The binder, a nanobody, covers a mostly helical surface of a DUF1059 domain-containing protein, where methionines, alanines and tryptophans lie among polar and charged side chains beside a short loop.

Target sequence: MKTFTCKEIMNGEGGCDEAFEAETAMDIAKQSATHFMNSTDEAHKPMREMMASSPSEEEQKKWWDWFNSEWDKKEEV

Starting nanobody: QLQLVESGGGLVQAGGSMRLSCAASRNIADYIMGWHRQAPGKQRELVAKIYDTATIYADSVKGRFTISRDNTKNTVYLQMNSLKVEDTAVYYCAAFFFSDFEHYWGQGTQVTVSS

Both chains are numbered sequentially, without an antibody scheme. Initially, CDR1 meets target Lys30, CDR2 lies around target Met37 and Met51, and CDR3 reaches from target Met26 across to Gln60 and Trp64. Nothing here has been measured: all structures and outcomes are computed predictions. Each mutant is compared with the baseline, the best design so far.

## Mutant 1: A54H

A54H, in CDR2, ranks worse. The binder's Ala54 rests against target Met37, whereas the histidine mutant cannot be placed with confidence. The ring may need more room than this spot offers.

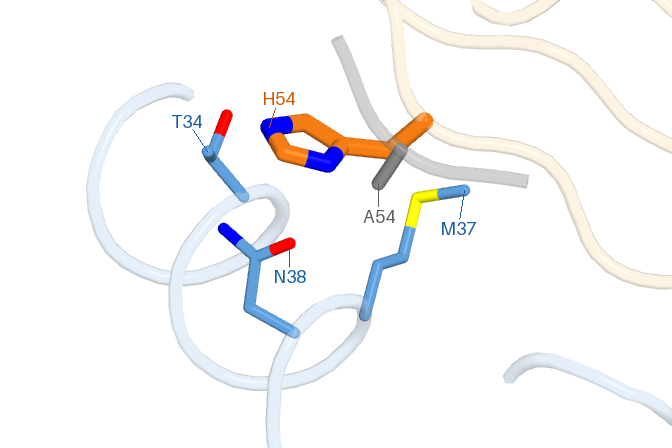
A54H near target Thr34, Met37 and Asn38, with the old side chain gray, the new one orange and target residues blue. The close-ups each come from a single predicted structure, whose polar contacts are dashed; the text counts only contacts that most of the models share.

## Mutant 2: K49M

K49M, in CDR2, is predicted to be harmless but brings no gain, so the baseline stays. Lysine's hydrogen bonds to the backbone of target Met51 and Ser53 give way to methionine packing against Met37 and Met51, while binder Ile56 loses Met51 and Ala52. The new nonpolar contact may roughly repay the losses.

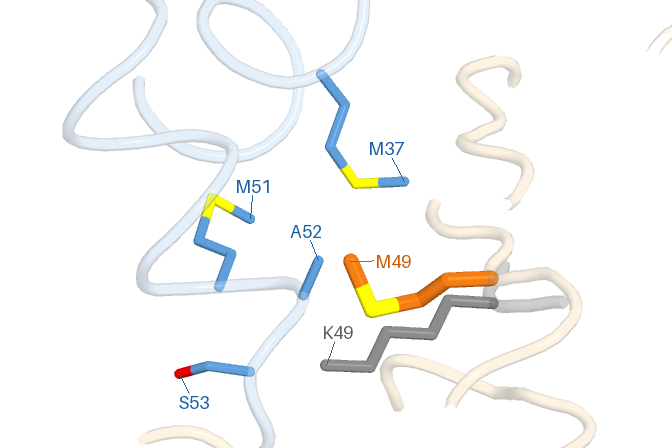
K49M beside target Met37, Met51, Ala52 and Ser53.

## Mutant 3: F96H

The CDR3 swap F96H ranks about level and is not kept. Phenylalanine lies against target Gln60, and histidine hydrogen-bonds to it instead. Binder His103 loses its own hold on Gln60, so one polar partner seems to replace another.

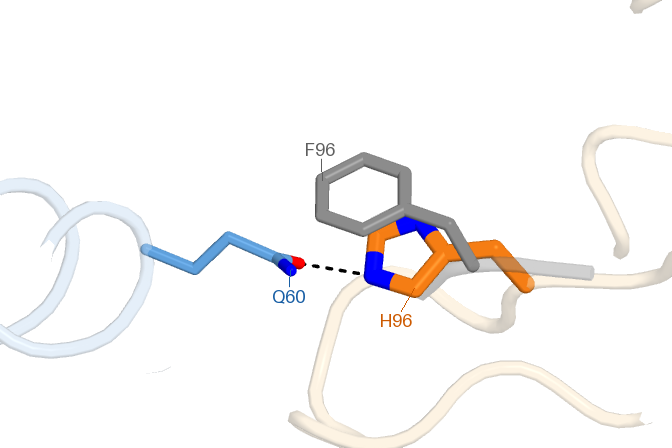
F96H with target Gln60.

## Mutant 4: D30W

D30W is disfavored by the calculation. In CDR1, Asp30 forms a salt bridge with target Lys30. Tryptophan cannot supply that charge pairing, a plausible cause, although the mutant has no reliable pose to inspect.

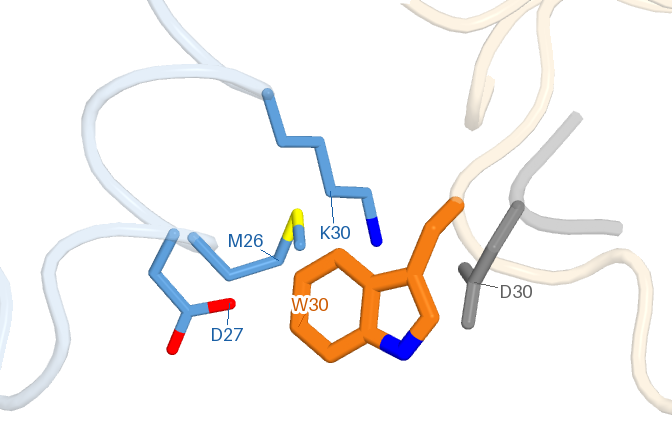
D30W near target Met26, Asp27 and Lys30.

## Mutant 5: F96W/F98N

With F96W/F98N, the modelled interface deteriorates. In the baseline's CDR3, Phe96 touches target Gln60, and Phe98 spans Met26, Ala29, Lys30, Ala33 and Trp64. The mutant's placement is uncertain. Losing that broad aromatic contact could be costly, but so could enlarging position 96, and the two effects cannot be separated.

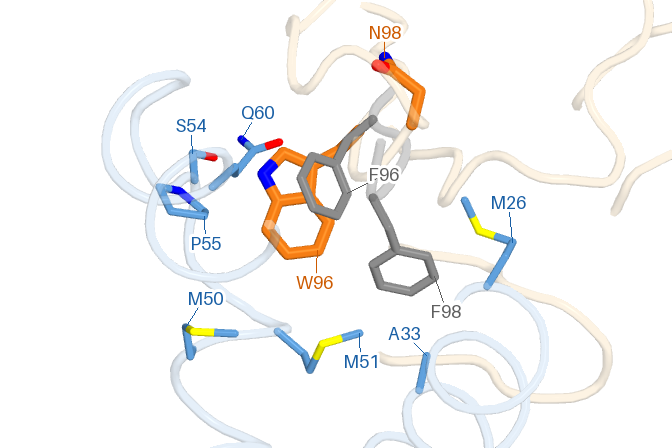
F96W/F98N laid onto the baseline pose, with target Met26, Ala33, Met51 and Gln60 among the residues drawn.

## Mutant 6: D52G/A54G

D52G/A54G makes little difference to the ranking and is set aside. In CDR2, Asp52 gives up its hydrogen bond to target Thr34 and Ala54 its packing against Met37, leaving glycines that only graze the helix. The contacts do not explain why these losses are tolerated.

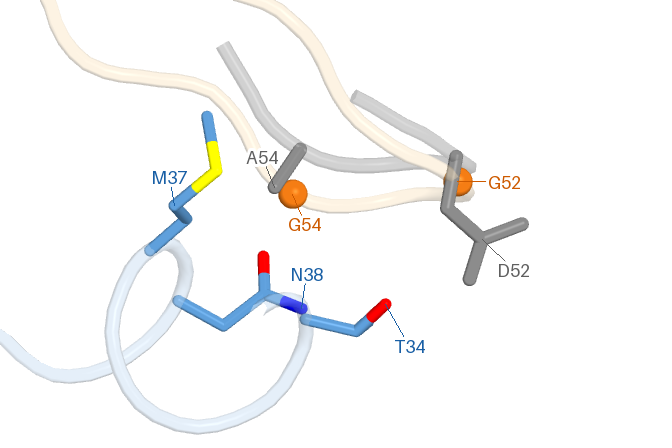
D52G/A54G beside target Thr34, Met37 and Asn38.

## Mutant 7: I56W

I56W is predicted to be harmful. Ile56 of CDR2 fits against target Met37, Met51 and Ala52, a nonpolar patch suited to a branched aliphatic side chain. Tryptophan yields no dependable pose, perhaps because it is too bulky.

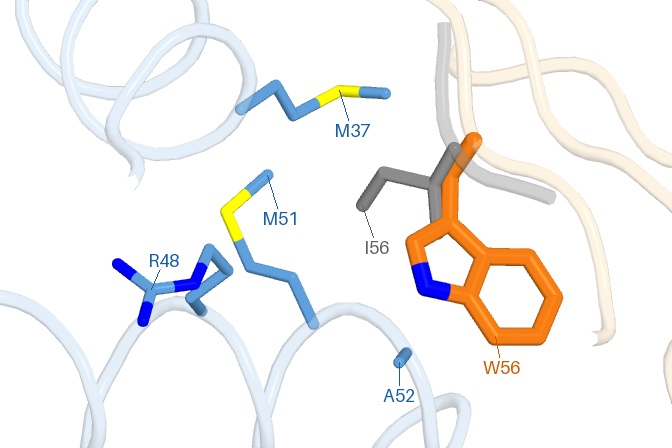
I56W among target Met37, Arg48, Met51 and Ala52.

## Mutant 8: D30K

The charge reversal D30K ranks worse. It replaces CDR1's salt bridge to target Lys30 with a potential repulsion, and the model cannot settle on a placement. Together with D30W, this suggests that the negative charge matters.

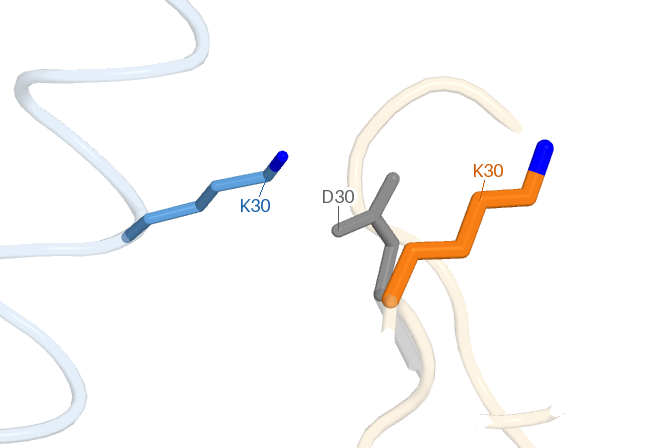
The binder's D30K swap with target Lys30.

## Mutant 9: H103D

With H103D, the modelled interface improves, and this mutant becomes the baseline. His103 in CDR3 packs against and hydrogen-bonds with target Glu57 and Gln60, while aspartate only brushes Gln60. This thinner set of contacts does not account for the gain.

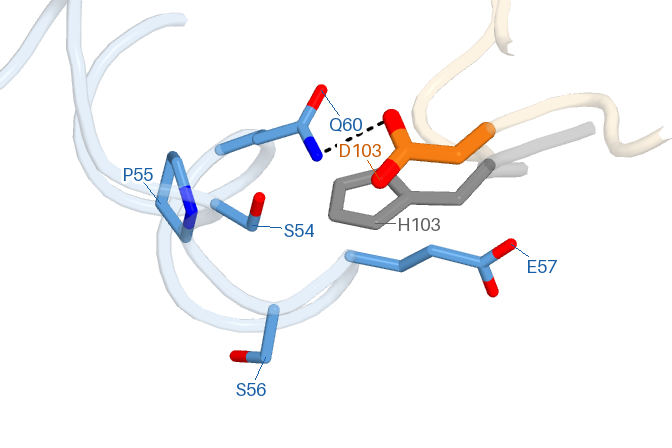
H103D near target Ser54, Pro55, Ser56, Glu57 and Gln60.

## Mutant 10: Y51L

The calculation is indifferent to Y51L, which is not carried forward. Leucine retains this CDR2 position's packing against target Ala33 and Met37 but no longer reaches Lys30. Binder Asp52 also loses target Thr34, while binder Phe97 gains target Met26. A sizeable nonpolar side chain appears sufficient here.

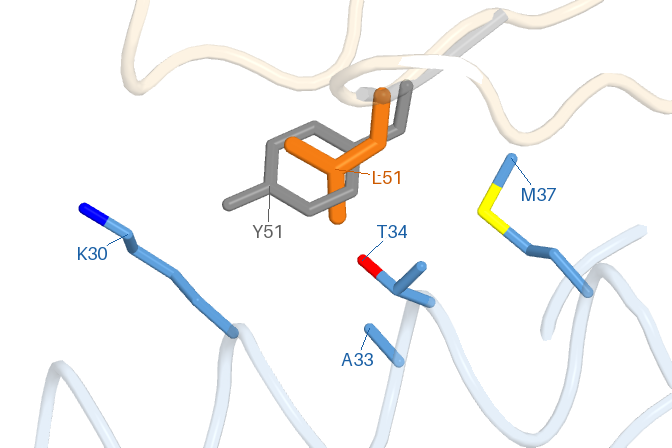
Y51L with target Lys30, Ala33, Thr34 and Met37.

## Mutant 11: I56Y

I56Y is disfavored. Isoleucine's fit against target Met37, Met51 and Ala52 gives way to an uncertain pose, as it does with tryptophan. Large aromatic rings seem poorly suited to this patch.

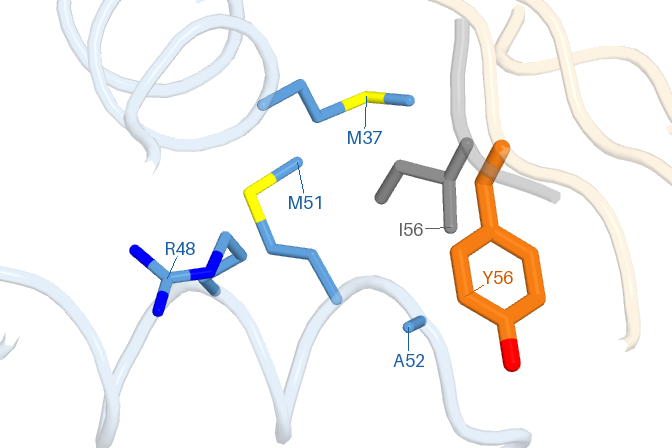
I56Y among target Met37, Arg48, Met51 and Ala52.

## Mutant 12: K49V

K49V ranks better and joins H103D in the baseline. Valine trades lysine's hydrogen bonds to the target backbone for contact with Ala52. Binder Phe96 shifts from target Gln60 to Met51 and Ser54, and binder Ile56 exchanges target Met51 for Arg48. Since methionine at position 49 is neutral, the gain may reflect this repacking more than removal of the charge.

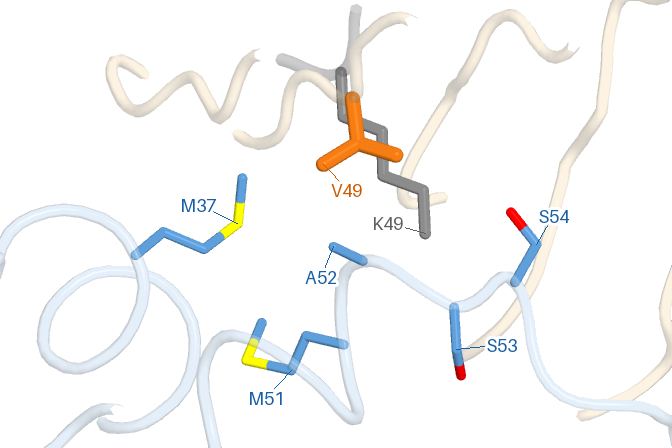
K49V beside target Met37, Met51, Ala52, Ser53 and Ser54.

## Mutant 13: F97D

The modelled interface deteriorates sharply with F97D. In this baseline, Phe97 of CDR3 lies against target Met50, Pro55 and Gln60, and its backbone hydrogen-bonds to Gln60. The mutant has no trustworthy pose. A small charged group is probably a poor substitute for the ring in this largely nonpolar setting.

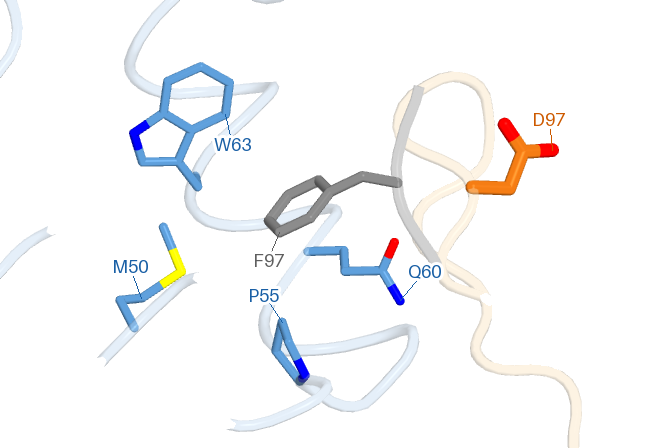
F97D laid onto the baseline pose, with target Met50, Pro55, Gln60 and Trp63.

## Mutant 14: T55F

T55F is predicted to be helpful and is kept alongside K49V/H103D. Threonine and phenylalanine both make only glancing contact with target Met37 from this CDR2 position, so the contacts leave the improvement unexplained.

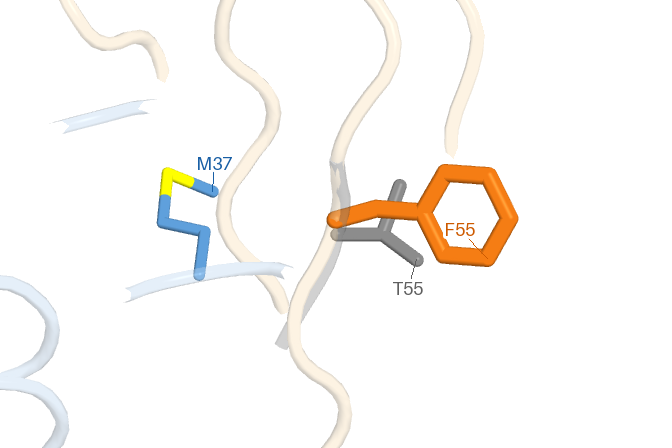
T55F with target Met37.

## Mutant 15: V49K/F97D

V49K/F97D is favored by the calculation, making T55F/F97D/H103D the baseline. The restored Lys49 hydrogen-bonds to the backbone of target Met51, where valine only skimmed Met37 and Ala52. Asp97 abandons phenylalanine's contacts with target Met50, Pro55 and Gln60 and finds no steady partner. Binder Phe96 returns to target Gln60, binder Ile56 regains Met51, and binder Phe101 picks up Ala29.

The contrast with F97D alone suggests that Lys49 supports an arrangement in which position 97 need not touch the target. Phe55 is also present now, however, and neither swap can take the credit alone.

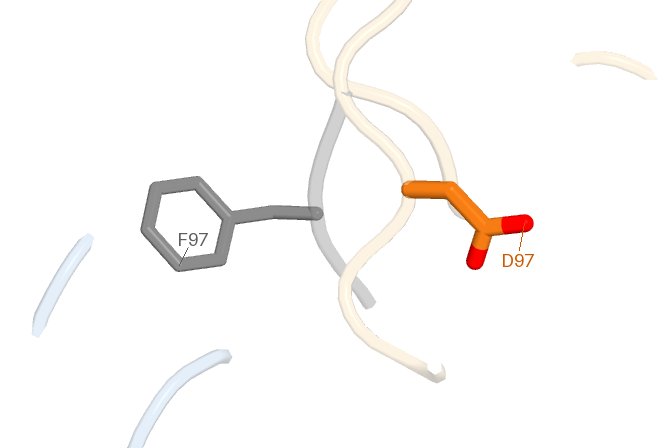
F97D, with the old binder laid onto the new pose and no target residue close enough to draw.

## Mutant 16: F96N

F96N ranks far worse. Asparagine replaces the ring's packing against target Gln60 with a hydrogen bond. Binder Phe98 and Phe101 both lose target Ala29, and Phe101 loses its backbone hydrogen bond to Gln60. Histidine also bonds to Gln60 yet is tolerated in the starting design, so a ring here may help support CDR3.

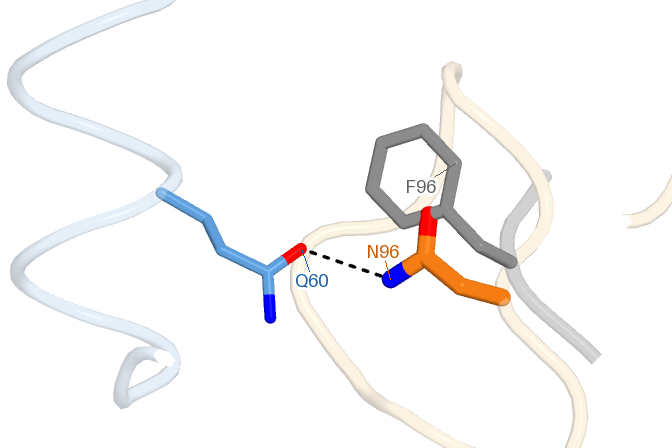
F96N with target Gln60.

## Mutant 17: A54G

A54G is strongly disfavored. It removes the methyl group touching target Met37, and the binder can no longer be placed reliably. Glycine may also loosen CDR2. The same swap is tolerated with D52G in the starting design, so its cost apparently depends on the surrounding sequence.

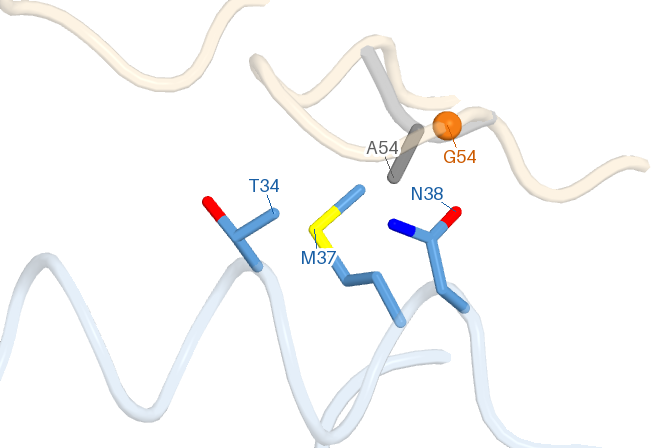
A54G laid onto the baseline pose, near target Thr34, Met37 and Asn38.

## Mutant 18: I50Y/F101H

I50Y/F101H is predicted to be harmful. Position 50 in CDR2 hardly reaches target Met37 with either side chain. In CDR3, Phe101 contacts target Ala29, Gln60, Trp63 and Trp64, of which histidine keeps only Trp64. That reduced packing is the more visible explanation, though I50Y may contribute.

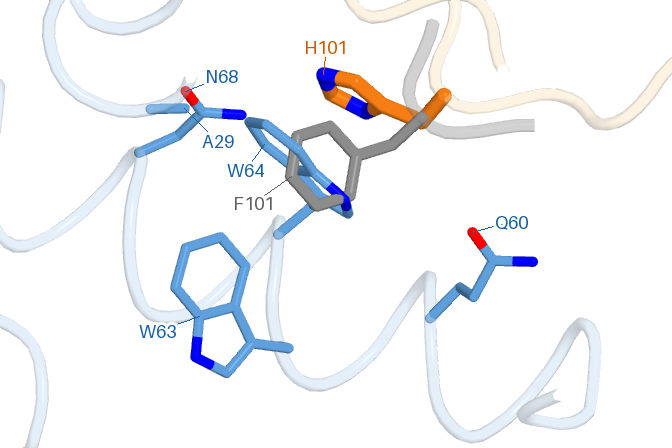
F101H among target Ala29, Gln60, Trp63, Trp64 and Asn68.

## Mutant 19: Y51P

Y51P ranks much worse. The binder's Tyr51 lies along target Lys30, Ala33, Thr34 and Met37, while the proline mutant has no convincing placement. Given leucine's earlier tolerance, the likely problem is proline's short reach or its constraint on the CDR2 backbone.

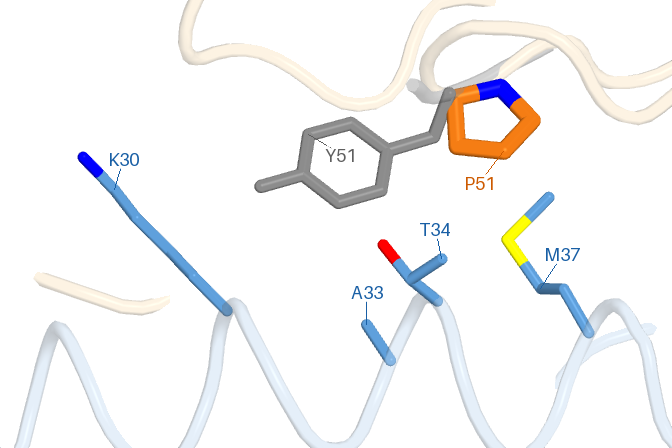
Y51P laid onto the baseline pose, with target Lys30, Ala33, Thr34 and Met37.

## The resulting design

The best design overall is mutant 15, carrying T55F/F97D/H103D. It ranks far better than the start, and its interface is predicted with confidence.

Final nanobody: QLQLVESGGGLVQAGGSMRLSCAASRNIADYIMGWHRQAPGKQRELVAKIYDTAFIYADSVKGRFTISRDNTKNTVYLQMNSLKVEDTAVYYCAAFDFSDFEDYWGQGTQVTVSS

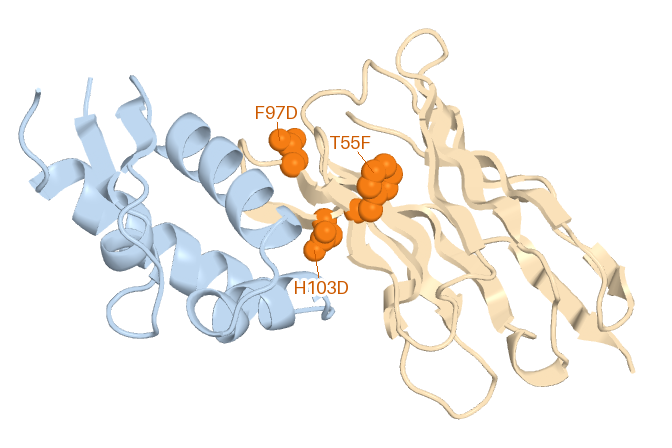
The whole final complex, with the target pale blue, the binder pale orange and side chains that differ from the start as orange spheres.

Against this target, the predictions favor aromatic packing from CDR3: Phe96 on target Gln60, Phe98 on Met26, Ala29, Lys30 and Ala33, and Phe101 on Ala29, Gln60, Trp63 and Trp64. Around target Met37, they favor closely sized CDR2 side chains, with tyrosine or leucine at 51, alanine at 54 and isoleucine at 56. Polar contacts border this core, notably binder Asp30 with target Lys30 and binder Lys49 with the backbone of target Met51.

The calculation also prefers Phe55 and Asp103 in the binder without a clear structural reason, although Asp103 hydrogen-bonds to target Gln60 in the final model. Binder positions 49 and 97 are best judged together, since Asp97 is favored with Lys49 and Phe55 but strongly disfavored with Val49 and Thr55. The predictions argue against losing the binder's acid at 30, placing large aromatics at 56 or proline at 51, changing Ala54 alone to histidine or glycine, and replacing the ring at 96 with a small amide.